The target was the bacterial regulatory protein ArsR.

Target sequence: MVQPDKAARVFKVLSVESRVRLIELLKQRSLCVNALARSLAITPAAVSQHLRVLRDAEVVIADKQGYHVHYRINPDTLAQWARIAGSVLQADGVRERVARSLAGTDG

Starting minibinder: GPLSEERRRAREEILDEIESGGNAEEAIEKYVDPDSEEARELLRAMREYGRAENAMVDMSEEEMRRNAEELDRAYRRFYAALYRALA

Backbone model:
Amino acid sequence: MVQPDKAARVFKVLSVESRVRLIELLKQRSLCVNALARSLAITPAAVSQHLRVLRDAEVVIADKQGYHVHYRINPDTLAQWARIAGSVLQADGVRERVARSLAGTDG
Amino acid sequence: GPLSEERRRAREEILDEIESGGNAEEAIEKYVDPDSEEARELLRAMREYGRAENAMVDMSEEEMRRNAEELDRAYRRFYAALYRALA
């Protein structure tokens, strides 16, 4: 059974274009804030705010090394979220059920 | 020309080292005289930006808002220093 409150949280996090773009960049390699800011053409402060949201949702992991923090994707979270989103969006049998409903209106 | 293309590649390599967690200091020394004022300024600006960036990791949302302009200024100073050293 789909957990609607968890699904809503997943979609809320993903509803912001900059956060989707951050995820896509980080799927390629671990990156620091300045690299992300340059790639997205937004400020480092804006990147940091989005990364805070993604880190709190366990989508990314912060690795502090030396002077810079690098972020990487948490692949377990992405796999879980793919299953959640997929469950909400799957439409198996929907076309057949709608067709049966419409056919019953001939009376 | 060839010198401007070489400088563009040097800037990209330095940024790539920072972005990959590599040795950015070593990359700077490859292209910029380590005894120059430009190299010292670039290293200082890089370290200042890095400290500001690291501090943001554990800030609350309110603290992040209060410090956003400082972080963005440190970023601009770093890029200005990079271009000055390798213009």

Every structure and every change in binding described here was computed, not measured.

We begin with R47->E/L71->F. In the starting binder, R47 on helix 3 lay against the target's Y67, and L71 on helix 4 against its P44 and A45. Predicted binding was essentially unchanged, so the starting design remained the incumbent. E47 still touched Y67, and the larger F71 also reached the target's V33. Contacts elsewhere came and went, so gains and losses may have cancelled.

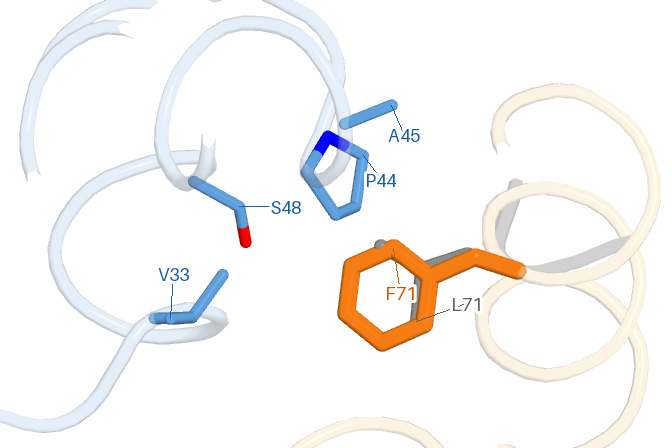
L71->F beside target V33, P44, A45 and S48, with the old side chain gray, the new one orange and the target's residues blue. These views use one predicted model apiece and draw its polar contacts as dashes; the description keeps to bonds found in a majority of the models.

Next came E53->D/R76->E. The binder's E53 had touched the target's V33 and hydrogen-bonded to H68 and the backbone of V33 and N34, while R76 had no lasting partner. The modelled interface improved, and this variant became the incumbent. D53 stayed against V33 but bonded to the target backbone at V69; E76 made no steady contact. The shorter acid may have fitted this site better, although neither substitution was tested alone.

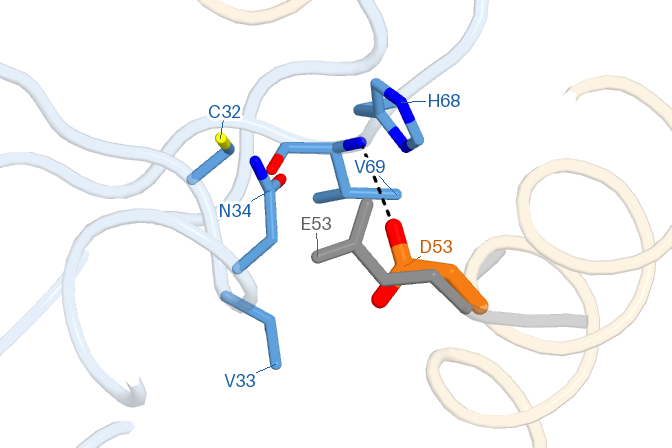
E53->D among target C32, V33, N34, H68 and V69.

D72->I replaced a helix 4 aspartate that rested on the target's T43 and A45 and hydrogen-bonded to the A45 backbone. The variant was far inferior by the score and was discarded. It could not be placed reliably on the target. A carboxylate can accept a hydrogen bond from an exposed backbone amide near the start of a helix, and isoleucine's inability to do so was a likely cause.

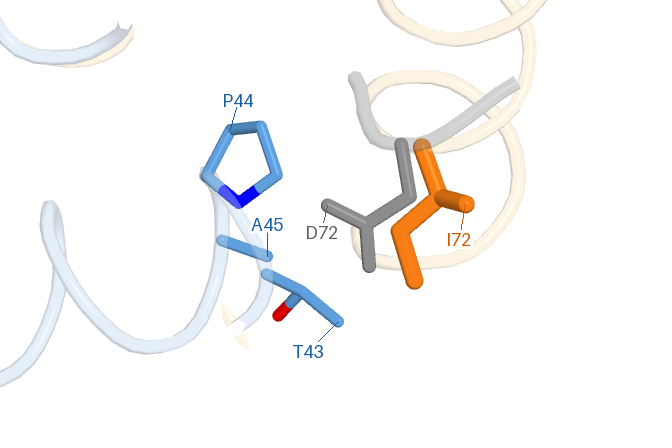
D72->I laid onto the earlier design's pose, with target T43, P44 and A45.

With D53->L, we return to the binder aspartate that touched the target's V33 and bonded to its V69 backbone. This was predicted to weaken binding greatly, and D53 stayed. No dependable bound arrangement emerged. Leucine branches much like aspartate but is nonpolar, which suggests that this site beside the target's backbone needed a polar group.

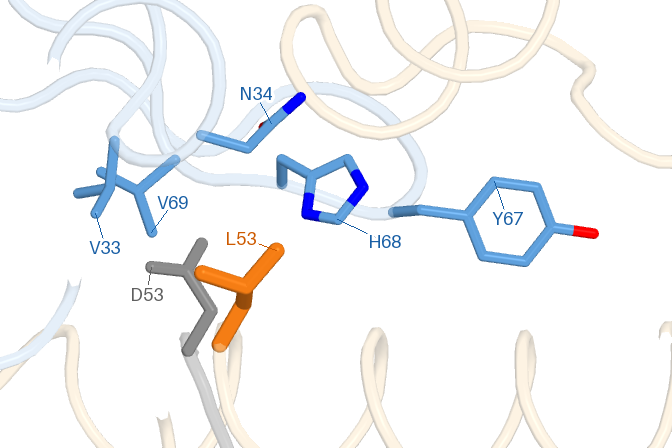
D53->L superimposed on the earlier pose, with target V33, N34, Y67, H68 and V69.

D58->Q/Y79->F altered two polar contacts: the binder's D58 formed a salt bridge with the target's K64, and its Y79 lay against and hydrogen-bonded to the target's R38. The variant was expected to be a weaker binder and was dropped. Neither new residue held a steady contact, and the binder's V57 came away from K64. Removing the charge, the hydroxyl or both could explain the decline.

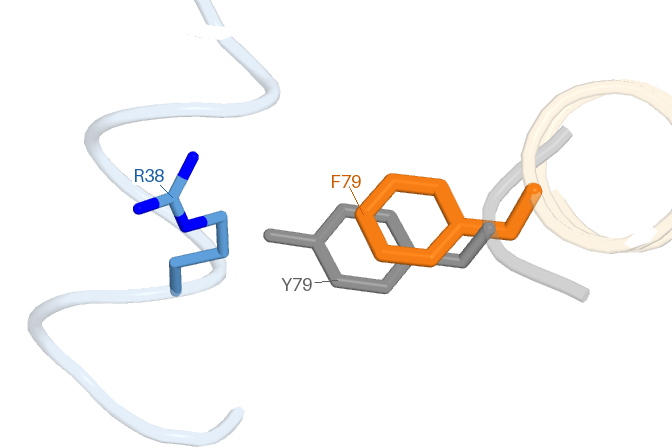
Y79->F beside the target's R38.

In S20->L/M59->D, the binder's S20 had only grazed the target's Q65 and H70, while M59, in a loop, made a backbone hydrogen bond with the target's R52. The modelled interface deteriorated sharply, and the incumbent stood. With no trustworthy placement for the variant, the cause was unclear. Leucine may have crowded the edge of the interface, or aspartate may have unsettled the loop.

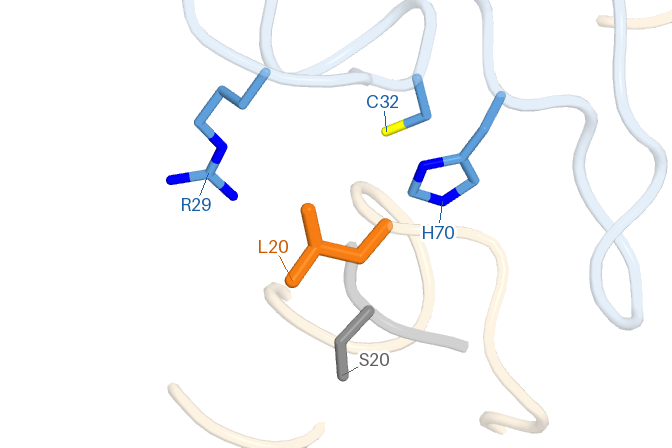
S20->L near target R29, C32 and H70.

Then came A24->P/L71->F. The binder's A24, on helix 2, had brushed the target's Y67, and L71 sat on its P44 and A45. The pair was predicted to strengthen binding and was carried forward. P24 now rested against Y67, and F71 again extended to the target's V33. Better nonpolar packing at both sites was a plausible reason. Since F71 had brought no net gain alongside E47, either proline mattered here or E47 had masked a benefit earlier.

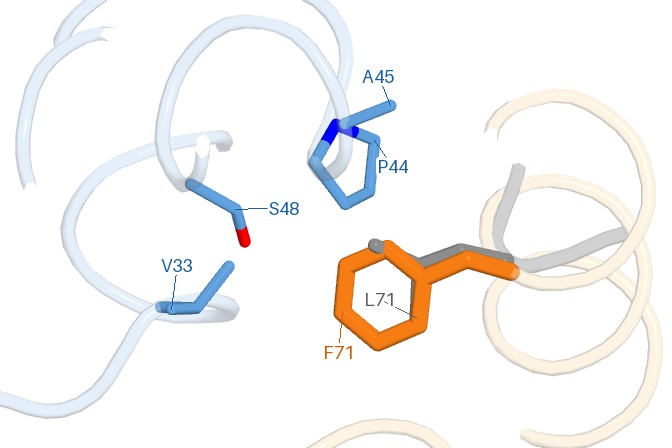
L71->F with target V33, P44, A45 and S48.

L15->P/M46->L changed a helix 1 leucine that lightly touched the target's N34 and R38, and a helix 3 methionine that leaned on its Y67. This variant was inferior by the score and was set aside. P15 kept the same faint contacts, while L46 left Y67 and only skimmed the target's H68. The lost packing may have mattered, as may the strain of a proline within a helix.

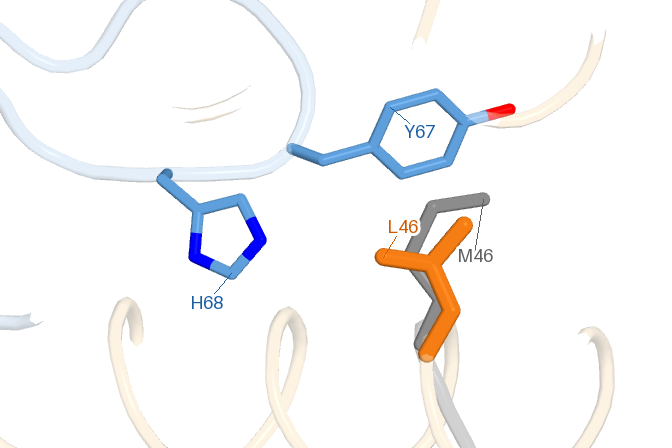
M46->L beside target Y67 and H68.

M56->S replaced a helix 3 methionine that made only glancing contact with the target's S48. It was predicted to diminish binding severely, so M56 was retained. The variant had no convincing position on the target. So faint a contact does not explain that result; perhaps methionine supported the binder's own fold.

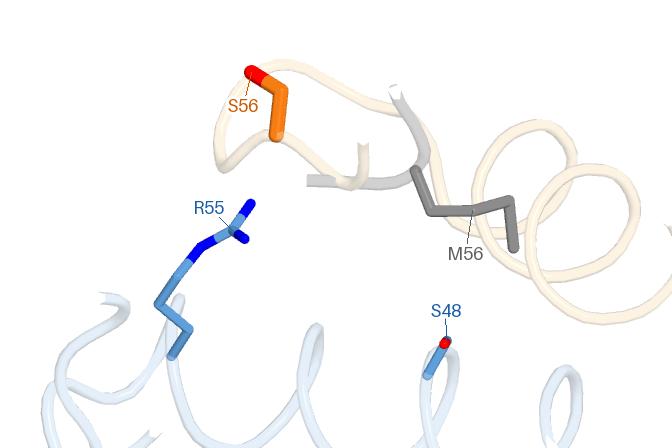
M56->S laid onto the earlier pose, with target S48 and R55.

On helix 4, D72->F/Y75->R changed the aspartate bonded to the target's A45 backbone and the tyrosine lying against its N34 and P44. The variant was expected to be a much weaker binder and was not kept. No reliable complex was obtained. Phenylalanine, like isoleucine, could not accept the backbone hydrogen bond, and arginine replaced an aromatic surface with a flexible, charged chain. Either might have been enough.

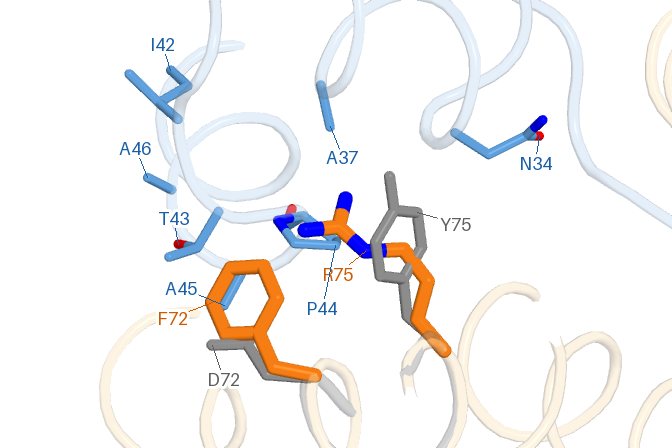
D72->F/Y75->R overlaid on the earlier pose, with target N34, A37, I42, T43, P44, A45 and A46.

D58->W/Y75->I exchanged the binder's salt-bridge partner for the target's K64, along with that same tyrosine on the target's N34 and P44. The modelled interface deteriorated greatly, leaving the incumbent in place. W58 merely brushed the target's R55, and I75 kept P44 but lost N34. As with Q58, the binder's V57 also parted from K64. Both the missing charge pair and the smaller surface at position 75 could have contributed.

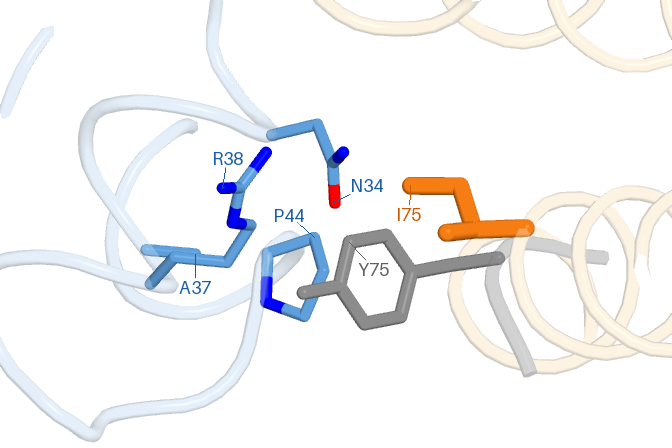
Y75->I among target N34, A37, R38 and P44.

Consider now Y49->Q/D53->N, both on helix 3. Y49 had lain against the target's N34 and H68 and bonded to the N34 backbone; D53 touched the target's V69 and bonded to its backbone. The pair was far inferior by the score and was rejected. The binder's Q49 touched and hydrogen-bonded to H68, while N53 only grazed the target's V33, H68 and V69. Together with the leucine result, this suggested a preference for an acid at 53, although the glutamine may have shared the blame.

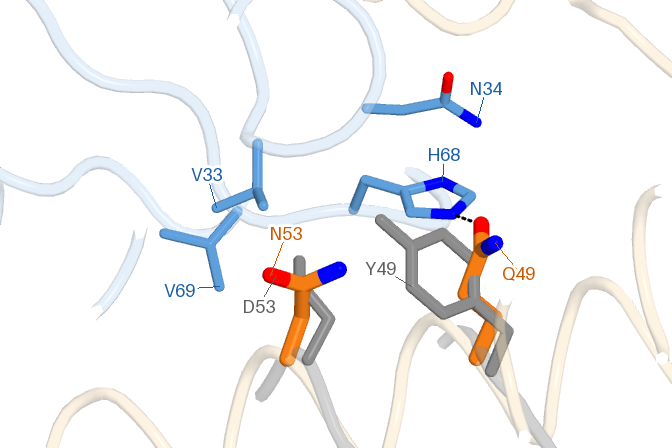
Y49->Q/D53->N with target V33, N34, H68 and V69.

E19->K reversed the charge of a helix 1 residue that rested on the target's A35 and made a backbone hydrogen bond with its H70. Binding was predicted to weaken drastically, and E19 stayed. The binder could not be positioned with any certainty. The target's R29 and R38 had both paired with E19 in the starting design, so a lysine there probably met repulsion.

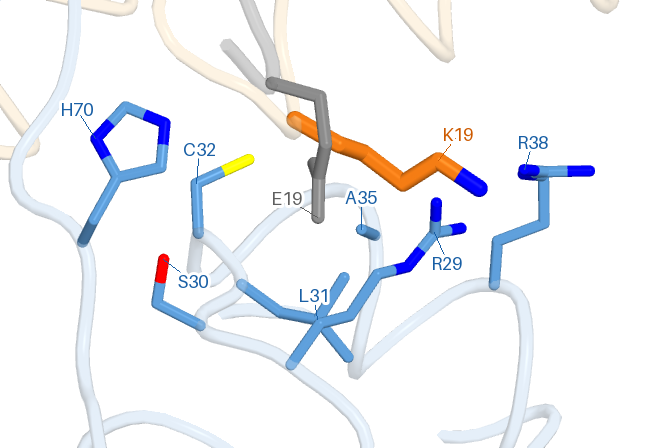
E19->K near target R29, S30, L31, C32, A35, R38 and H70.

D72->H/Y75->E involved the binder's aspartate at the target's A45 backbone and its tyrosine on the target's N34 and P44. The variant was predicted to diminish binding greatly, and the incumbent was kept. It yielded no credible bound structure. Histidine is polar but may have been a poor stand-in for a compact carboxylate, and glutamate offered no ring for packing. Their effects could not be separated.

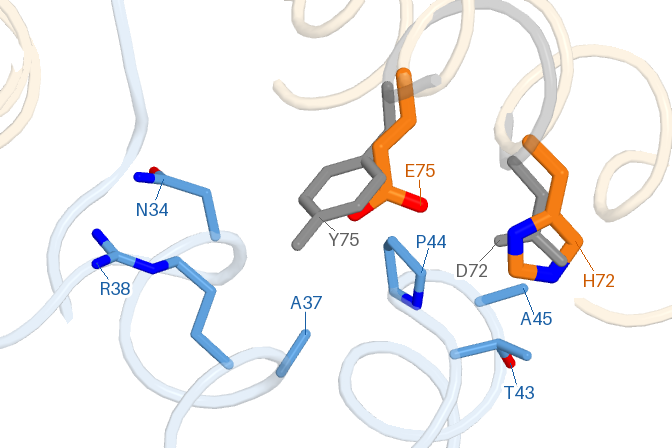
D72->H/Y75->E laid onto the earlier pose, with target N34, A37, R38, T43, P44 and A45.

V57->D changed a helix 3 valine that nestled against the target's K64 and V69 and made a backbone hydrogen bond with its R55. The variant was expected to be a far weaker binder, so valine remained. Yet D57 kept those contacts, adding salt bridges to R55 and K64 and a hydrogen bond to the target's Y71. The contacts alone do not explain the result. Stripping water from a carboxylate beside V69 may have cost more than the new bonds repaid.

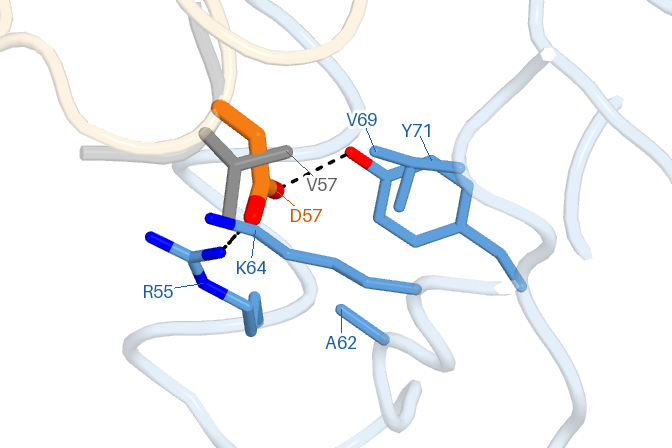
V57->D among target R55, A62, K64, V69 and Y71.

Y49->T shortened the binder side chain that lay against the target's N34 and H68 and bonded to the N34 backbone. It was predicted to boost binding, and the variant became the incumbent. T49 hydrogen-bonded to H68, while the binder's E19 regained contact with the target's C32 and its salt bridge to R38. The binder's D53 lost its bond to the V69 backbone, and Y79 left R38. The smaller residue may have let the helices settle more favorably. Q49 had also bonded to H68, so that bond alone was no guarantee of improvement.

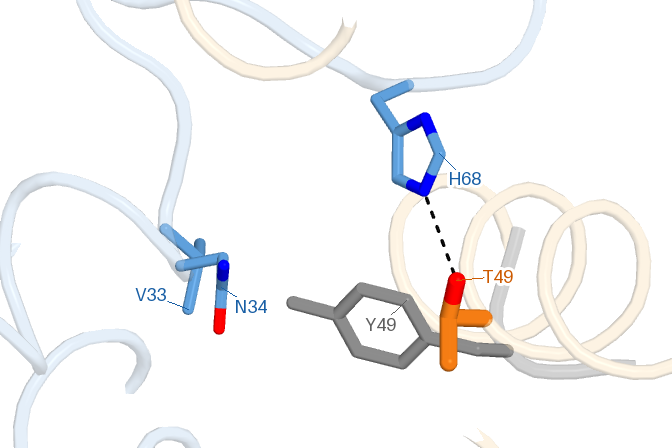
Y49->T beside target V33, N34 and H68.

That variant, carrying A24->P/Y49->T/E53->D/L71->F/R76->E, was the best overall. It was far superior to the starting design by the score, and its interface was predicted with confidence.

Final sequence: GPLSEERRRAREEILDEIESGGNPEEAIEKYVDPDSEEARELLRAMRETGRADNAMVDMSEEEMRRNAEEFDRAYERFYAALYRALA

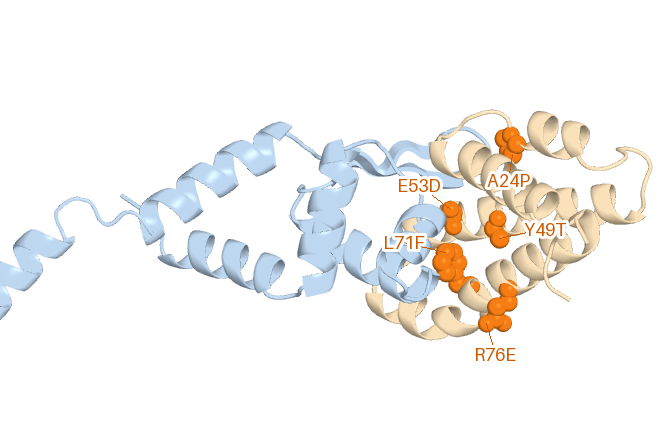
The whole final complex, with the target pale blue, the binder pale orange and the side chains that differ from the start as orange spheres.

So what did ArsR want from a binder? The predictions favored acids at particular binder positions: E19 facing the target's R38, D58 facing K64, D72 at the A45 backbone, and the short D53 beside V69. They also favored nonpolar and aromatic packing, with the binder's V57 on the target's K64 and V69, F71 across V33, P44 and A45, and Y75 on N34 and P44. At binder position 49, a small threonine bonding to the target's H68 was preferred to tyrosine. The binder's P24, M46 and Y79 belonged to the favored design too, but their support, like that for D58, F71 and Y75, came only from paired substitutions.

The predictions argued against a positive charge at binder position 19, hydrophobic replacements at 53 or 72, and trimming M56 to serine, however little of the target it touched. They also argued against an acid at 57, where a compact nonpolar side chain was favored over new salt bridges.